Target, a gamma-glutamylcyclotransferase from Microbacterium: MSTTADQLLFSYGALLGDDLRRLTFGRIIATEAAVLTGYTVDYVEVEDTRFGELTGLASHPMLRRTGNSHDKVVGELLLLTEQELDAADQFEMSLFRRGTVTLDSGREAWAYFSSR

Starting antibody Fv: VH: DVQLQESGPSLVKPSQTLSLTCSVTGDVLLVLVLSWIRKFPGNRLEYMGFVFLLGITYYNPSLKSRISITRDTSKNQYYLDLNSVTTEDTATYYCANGTGVYWGQGTLVTVSA VL: DIVLTQSPATLSVTPGNSVSLSCRASQSVYNQLHWYQQKSHESPRLLIKYASTLYSGIPSRFSGSGSGTDFTLSINSVETEDFGMYFCQQSDTLPSTFGGGTKLEIK

Modelled complex:
Amino acid sequence: MSTTADQLLFSYGALLGDDLRRLTFGRIIATEAAVLTGYTVDYVEVEDTRFGELTGLASHPMLRRTGNSHDKVVGELLLLTEQELDAADQFEMSLFRRGTVTLDSGREAWAYFSSR
Amino acid sequence: DVQLQESGPSLVKPSQTLSLTCSVTGDVLLVLVLSWIRKFPGNRLEYMGFVFLLGITYYNPSLKSRISITRDTSKNQYYLDLNSVTTEDTATYYCANGTGVYWGQGTLVTVSA
Amino acid sequence: DIVLTQSPATLSVTPGNSVSLSCRASQSVYNQLHWYQQKSHESPRLLIKYASTLYSGIPSRFSGSGSGTDFTLSINSVETEDFGMYFCQQSDTLPSTFGGGTKLEIK
């Protein structure tokens, strides 16, 4: 039922690269630059080394709210169908949780946070 | 849209290996993670494990020495093997995508002498 | 393993009335709590993702709330097709676990 691309995802980590996007979504996703103020990225060692092998990352960026106007995270917006958002959830597995953020533009988007 | 369907024997003898297949048709890319879940008599659900890209797997520690989950990407098929079964393994077995959006119909497997 | 405790075990309701189902986790699962419906002889059907996000195609009479350890599924004005089993599932910590279920039945 979710064939309309109406789900916004703010990407700041592994899904910034076209290769992983193609693998995850089965298509090239058009992206738009976006900025999120009041957040920072912590880099966390993930116990499951297989995720690191897939992504090429020794540690994983994890979004954290600080509330500080000097903290900014630069990323990209992906406009996804609900089915594609589900594929992103599968890619993130149990390492991340998804929640909403308000971008500097005022738009609301999904973003992935540490599951902790 | 995607469809998942479990297949395999409905009766297995104790000490044997339970082997099931999950066949995926339609938009197969919607199954990035393939999970196996079983439902015991009495409505208790147990997450058994998953297989992901590059053959990455996770197995519930309660089953770790007995379980294997594999895939054949050329056939869009996923396999569950559970070794050394007992009557306590009697359950309805489901395959699902990693987020539980898409499920197969389930297949009842009875372990009985 | 994280234990999810659902209550009540059985809930009898007259169609048209509203109900709330509880799921409590043995430790925080943040918002990684999902709700499923399972009718007799059917597979589970996802209703709510991430504690409160209604899945596409699910009637708006379903809603979810809560975070951390205490979660609620609410059904406003129960319809006859809503009777069946309801399960919560946490995806925060492997192995993922399910609650024992609540049976919603006609009064």

The site lay mainly on a target helix bearing the acidic Glu82, Asp86 and Asp89, along with Gln83 and Gln90. The heavy chain hydrogen-bonded to Gln90 through its backbone and covered the hydrophobic Leu54, Phe91 and Met93, while the light chain met the acids and reached the terminal Arg116. Antibody residues are labeled heavy or light and numbered sequentially along each chain; unlabeled residues belong to the target. All structures were computed, and every effect on binding is a prediction that no experiment has checked.

The first step was light Tyr30Trp + light Tyr55Arg. The former tyrosine rested against Ser115 and Arg116, while the latter had no lasting partner. The pair was expected to help and was kept. The tryptophan lay against Arg97, and the new arginine touched Met1 and formed a salt bridge with Glu82. Light Ser56 gained a hydrogen bond to the Ser2 backbone, though light Lys49 lost its bridge to Asp86. Either the new charge pair or the broad indole ring could explain the gain.

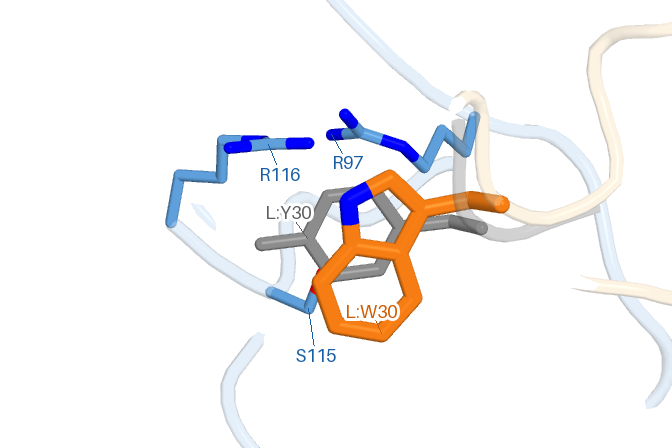
Light Tyr30Trp is shown with Arg97, Ser115 and Arg116, the old side chain in gray, the new in orange and the target in blue. Only one of the repeated predictions is pictured each time, with dashes for its possible hydrogen bonds; only those that persist from model to model count as bonds in the text.

Next came light Trp30Asp + light Gln32Asn, replacing two residues that leaned on Arg97. Predicted binding was about the same, so neither was adopted. The aspartate formed a salt bridge with Arg97, and the asparagine stayed against it. Arginine offers both a flat face and a positive charge, so charge pairing may have substituted for ring packing.

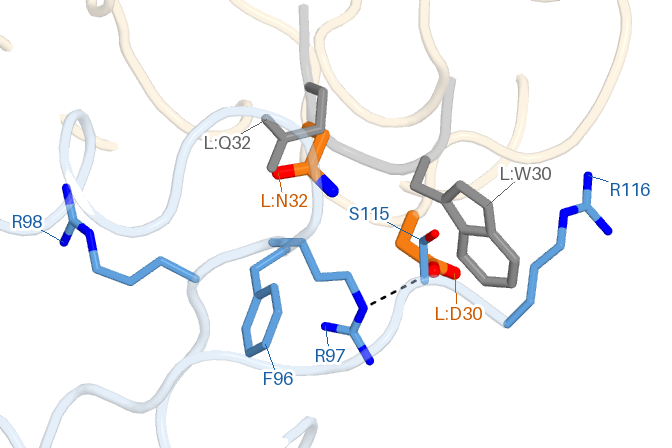
Light Trp30Asp + light Gln32Asn are shown with Phe96, Arg97, Arg98, Ser115 and Arg116.

Heavy Ile56Asn + light Trp30Tyr altered side chains lying against Arg50 and Arg97, respectively. This design was predicted to bind worse and was dropped. Both replacements kept their partners, so the contacts alone did not explain the loss, though each offered less nonpolar surface to its arginine.

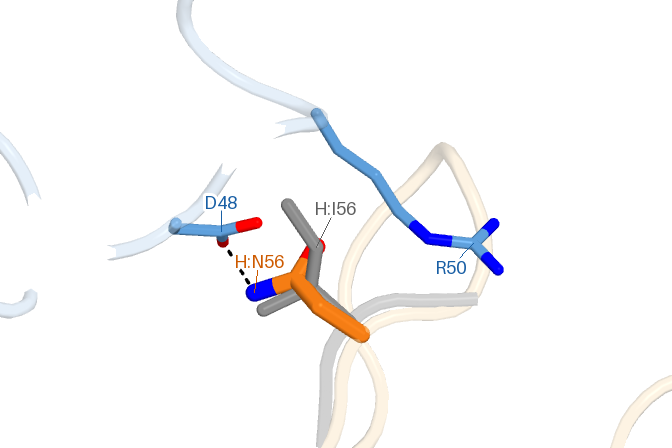
Heavy Ile56Asn appears beside Asp48 and Arg50, with the old binder laid onto the new pose.

In heavy Leu29Gln + heavy Leu30Lys + light Arg55Tyr, the first leucine had grazed Gly26, the second had rested on Gln83, and the arginine had paired with Glu82. The combination was expected to hurt and was set aside. The heavy-chain contacts changed little, but the tyrosine lost Met1 and touched Glu82 without a salt bridge. That missing charge pair was a likely cause, even though light Lys49 regained its bridge to Asp86.

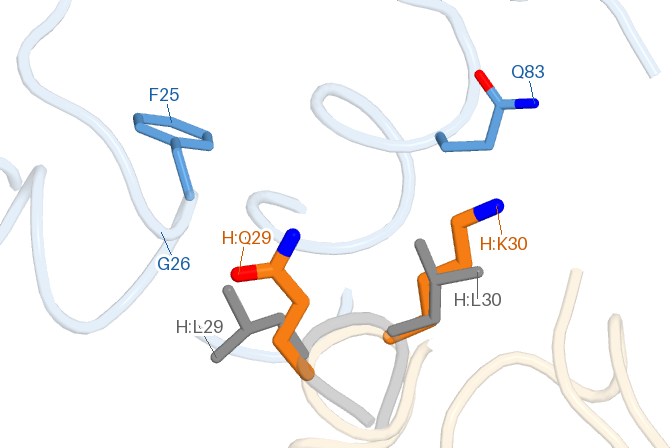
Heavy Leu29Gln + heavy Leu30Lys are drawn with Phe25, Gly26 and Gln83.

Light Ser96Tyr enlarged a CDR-L3 residue with no consistent target contact. It was expected to make little difference and was not retained. The ring reached Met93, and light Lys49 again paired with Asp86, a reminder that added contacts need not improve predicted binding.

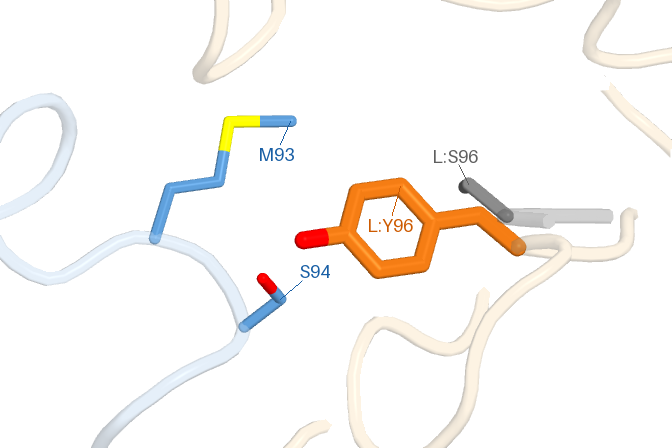
Light Ser96Tyr is shown near Met93 and Ser94.

Heavy Leu53Pro + light Trp30Tyr changed a CDR-H2 leucine touching Leu23 and Leu54, plus the tryptophan on Arg97. The variant was predicted to bind far worse and was discarded. It could not be placed reliably on the target, leaving no contacts to interpret. Proline restricts the backbone and may have distorted the loop, although the smaller light-chain ring could also have contributed.

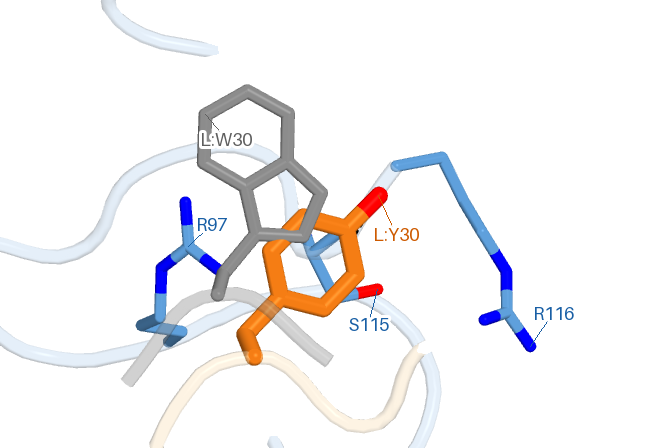
Light Trp30Tyr appears with Arg97, Ser115 and Arg116.

The following step, light Gln32Asn + light Arg55Tyr, shortened the glutamine on Arg97 and replaced the arginine contacting Met1 and Glu82. Binding was predicted to be worse, and the best design so far stood. Both new residues only brushed the target, and light Ser56 lost its bond to Ser2. Light Asn31 reached Arg97 and light Lys49 paired with Asp86, apparently without compensating. This second setback involving the tyrosine strengthened the case for a positive charge facing Glu82.

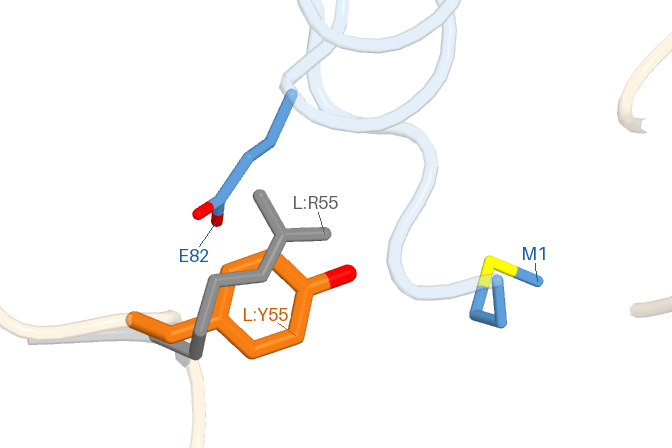
Light Arg55Tyr is drawn beside Met1 and Glu82.

Heavy Tyr102Phe + light Ser91Thr modified a ring resting on Met1 and a serine skimming Ser94. The predicted effect was neutral, and the pair was left out. Phenylalanine still met Met1, while threonine found no steady partner, suggesting that neither the tyrosine hydroxyl nor the serine's faint contact mattered much here.

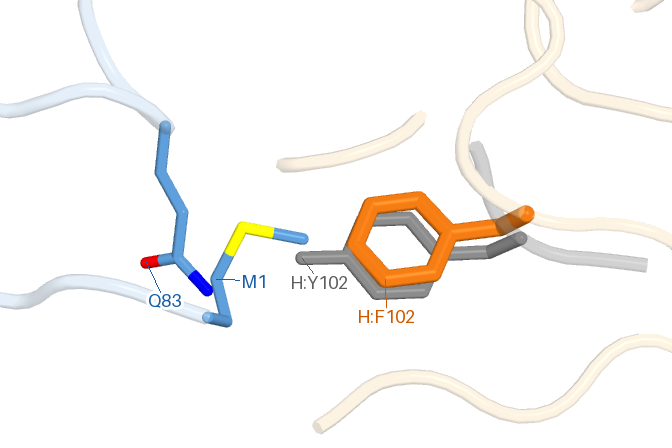
Heavy Tyr102Phe is shown with Met1 and Gln83.

Heavy Phe50Leu trimmed a side chain that sat against Met93. It was expected neither to help nor to hurt, so phenylalanine stayed. Leucine only just reached the methionine, implying that close aromatic packing was dispensable, at least with a hydrophobic replacement.

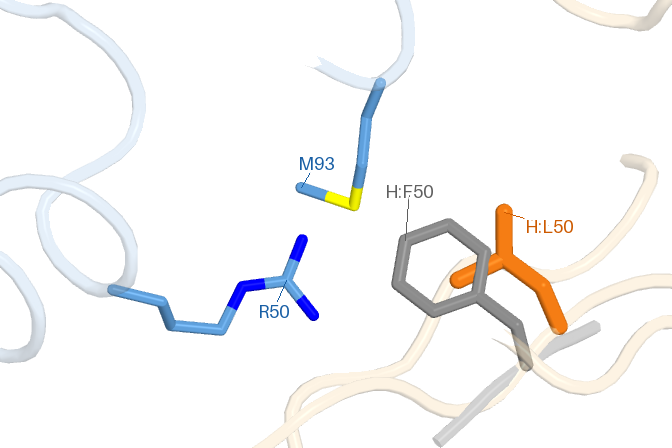
Heavy Phe50Leu appears near Arg50 and Met93.

Heavy Ile56Asp + light Trp30Tyr + light Asp92Ser changed three neighbors of target arginines. The isoleucine had touched Arg50, the tryptophan Arg97, and the aspartate had formed salt bridges with Arg97 and Arg116. Together they were expected to hurt greatly and were rejected. No dependable arrangement of the complex emerged. Removing an acid and shrinking a ring beside the basic patch may have cost more than any new attraction to Arg50 could repay.

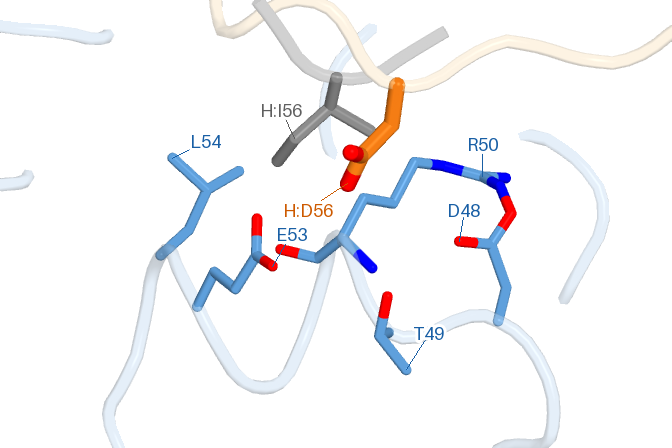
Heavy Ile56Asp is drawn among Asp48, Thr49, Arg50, Glu53 and Leu54.

Light Gln32Tyr + light Ser56Lys replaced the glutamine against Arg97 and a serine hydrogen-bonded to Ser2 and Glu82. The design was predicted to bind much worse and went no further. Its position on the target was uncertain. Both side chains grew, so crowding or disruption of the serine's bonds was plausible, but neither mutation could be singled out.

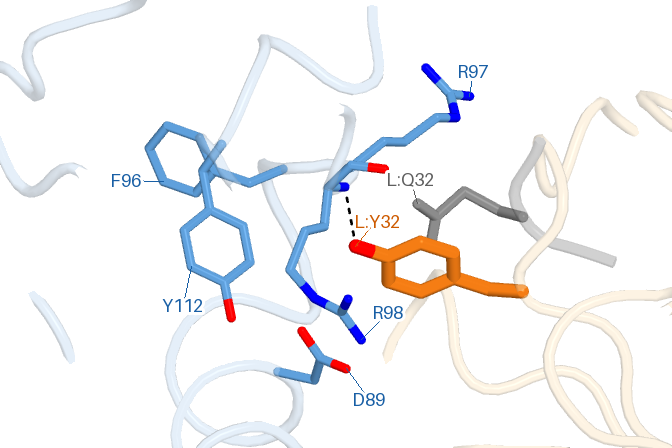
Light Gln32Tyr is shown with Asp89, Phe96, Arg97, Arg98 and Tyr112.

Then came heavy Leu53Ile + heavy Thr99Glu + light Ser28Arg. The leucine had contacted Leu23 and Leu54, the threonine had hydrogen-bonded to Asp86 beside Asp89, and the serine had grazed Arg116. Far worse binding was predicted, and all three were dropped. With no trustworthy structure, the cause could only be inferred, but a glutamate next to two aspartates invited charge repulsion.

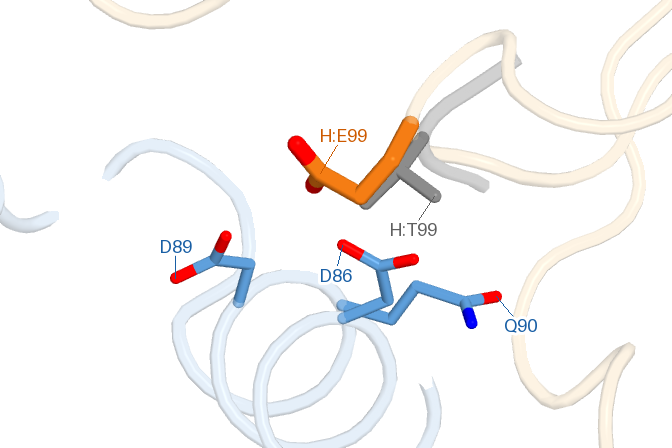
Heavy Thr99Glu appears with Asp86, Asp89 and Gln90.

Heavy Leu30Phe exchanged a CDR-H1 residue whose side chain touched Gln83 and whose backbone bonded to Gln90. This mutation was expected to help, and it joined the best design so far. The ring preserved both interactions and extended to Glu84 and Ala87, while heavy Leu32 picked up contact with Phe91. As the only mutation, it earned the credit, probably by covering more of the helix without disturbing the backbone bond.

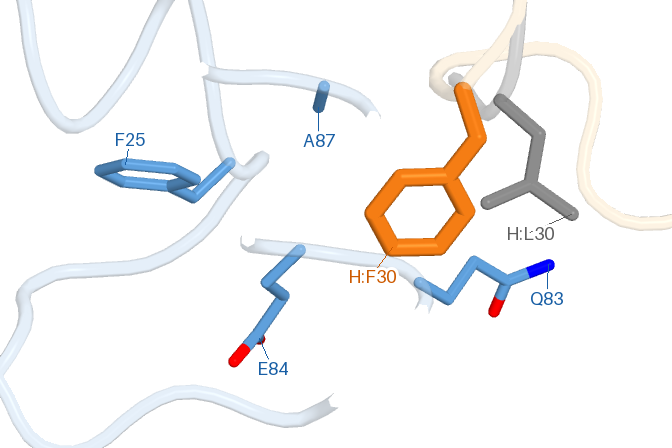
Heavy Leu30Phe is drawn with Phe25, Gln83, Glu84 and Ala87.

Heavy Val31Ala + heavy Phe50Ser shrank a valine at the edge of Gln90 and the ring on Met93. The pair was expected to hurt badly and was abandoned. Modeling gave no convincing placement. Since leucine had been tolerated at heavy position 50, serine may have been too small or polar, though the valine might also have supported its loop.

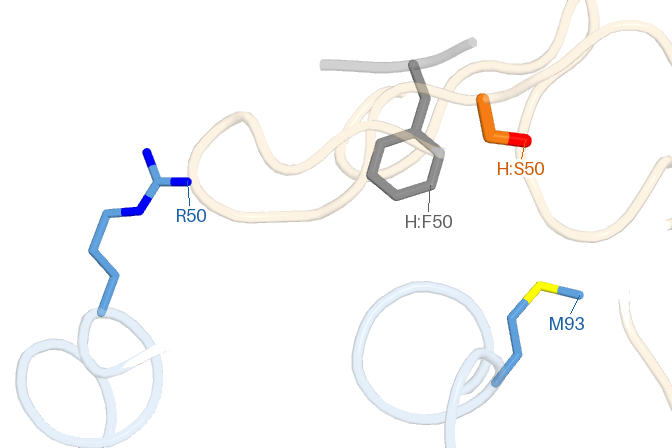
Heavy Phe50Ser is shown beside Arg50 and Met93.

Heavy Leu29Val + light Asn31Gln + light Ser56His followed. The leucine had brushed Thr24 and Gly26, the asparagine had bonded to the Arg98 backbone, and the serine's backbone had bonded to Glu82. Predicted binding held level, and none was carried forward. Valine settled against Gly26, glutamine hydrogen-bonded to Arg97, and histidine touched Ser2 while keeping the Glu82 bond. Nearby contacts shifted, with light Tyr50 losing Asp89, so gains and losses may have canceled. The histidine also suggested that light position 56 need not be small.

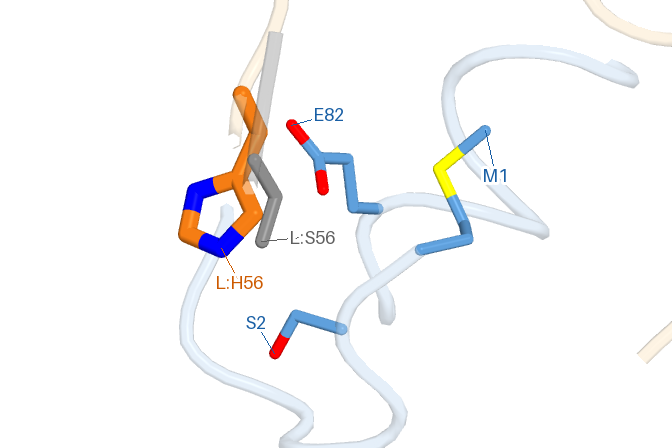
Light Ser56His appears with Met1, Ser2 and Glu82.

In heavy Thr99Ile + light Leu94Phe + light Ser96Tyr, the threonine had bonded to Asp86 and touched Asp89 and Gln90, the leucine had skimmed Ser94, and the serine had lacked a stable partner. The design was predicted to bind better, so all three were kept. Isoleucine and tyrosine both met Met93, and the tyrosine hydrogen-bonded to the Ser94 backbone; phenylalanine made no lasting contact. Heavy Phe52 traded Met93 for Arg50 and heavy Tyr58 bonded to Asp48, while heavy Asn97 lost its Asp86 bond and heavy Leu53 left Leu54. Because the tyrosine alone had been neutral earlier, the gain may have depended on several residues enclosing Met93 together.

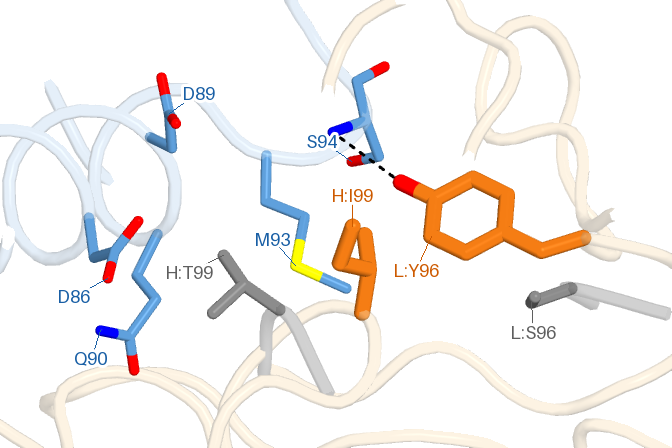
Heavy Thr99Ile + light Ser96Tyr are drawn with Asp86, Asp89, Gln90, Met93 and Ser94.

Light Thr53Val swapped a hydroxyl for a methyl on a residue scarcely reaching Trp110. No appreciable change in binding was expected, and threonine remained. Valine sat more fully against Trp110, and heavy Tyr58 gained a hydrogen bond to Arg50, but these contacts seemingly added little.

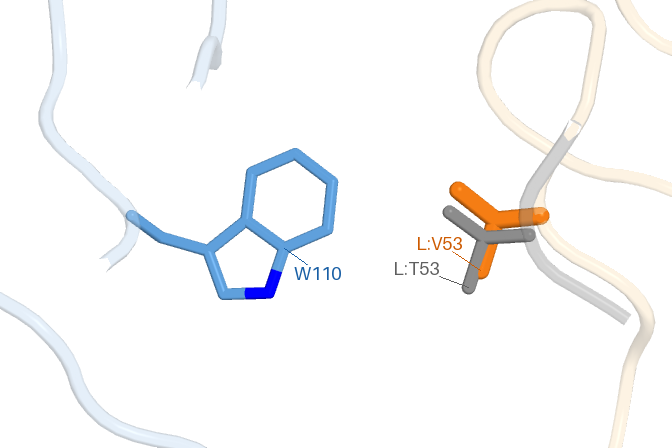
Light Thr53Val is shown next to Trp110.

Heavy Val33His + heavy Ser35Trp enlarged two CDR-H1 residues. The valine had touched Gln90 and Met93, with a backbone bond to the former, and the serine had just reached Met93. This variant was predicted to bind far worse and was discarded. No reliable complex was obtained; the bulky rings may have crowded Met93 or disturbed the antibody's own packing.

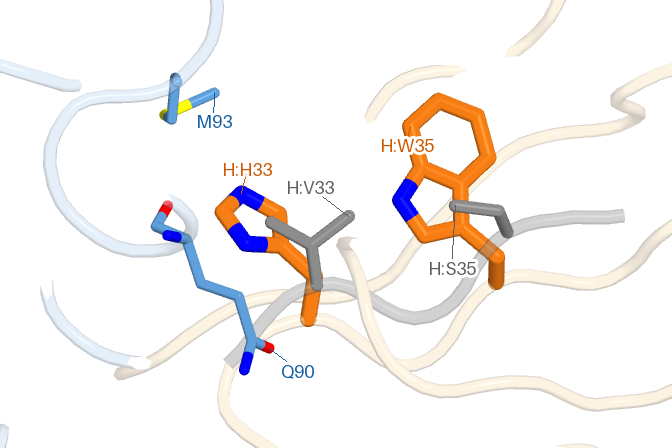
Heavy Val33His + heavy Ser35Trp appear with Gln90 and Met93.

The best design overall carried heavy Leu30Phe + heavy Thr99Ile + light Tyr30Trp + light Tyr55Arg + light Leu94Phe + light Ser96Tyr. It was predicted to bind far better than the start, with moderate confidence in its modeled interface.

Its sequence: VH: DVQLQESGPSLVKPSQTLSLTCSVTGDVLFVLVLSWIRKFPGNRLEYMGFVFLLGITYYNPSLKSRISITRDTSKNQYYLDLNSVTTEDTATYYCANGIGVYWGQGTLVTVSA VL: DIVLTQSPATLSVTPGNSVSLSCRASQSVWNQLHWYQQKSHESPRLLIKYASTLRSGIPSRFSGSGSGTDFTLSINSVETEDFGMYFCQQSDTFPYTFGGGTKLEIK

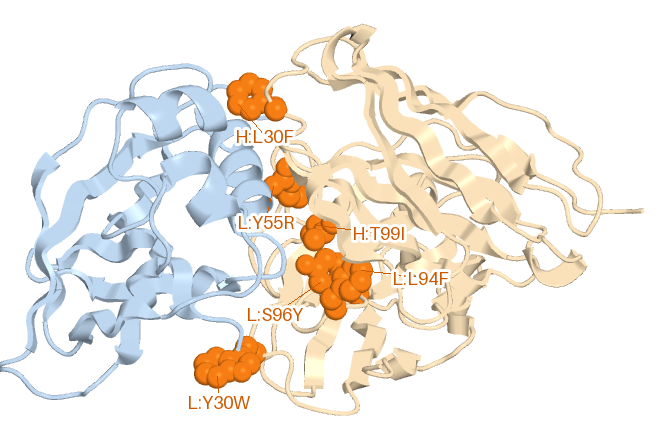
The whole final complex is shown with the target in pale blue, the binder in pale orange and side chains that differ from the start as orange spheres.

For this target, the predictions favored a heavy chain that held Gln90 through the backbone of heavy positions 30, 32 and 33, with phenylalanine at heavy 30 spreading across Gln83, Glu84 and Ala87. They favored hydrophobic side chains around Met93, supplied by heavy Val33, heavy Phe50, heavy Ile99 and light Tyr96, with heavy Phe52 covering Leu54 and Phe91. The preferred light chain matched charges: light Arg55 and light Lys49 faced the acidic helix, while light Asp92 and light Trp30 met Arg97.

The predictions argued against tyrosine at light 55, proline at heavy 53, serine at heavy 50, asparagine or aspartate at heavy 56, an acid at heavy 99, and bulky rings at heavy 33 and 35. Designs that lost light Asp92, returned to tyrosine at light 30, or combined light Tyr32 with light Lys56 also fared poorly. Each of these warnings came from combined mutations, so the blame on any single residue remained an inference.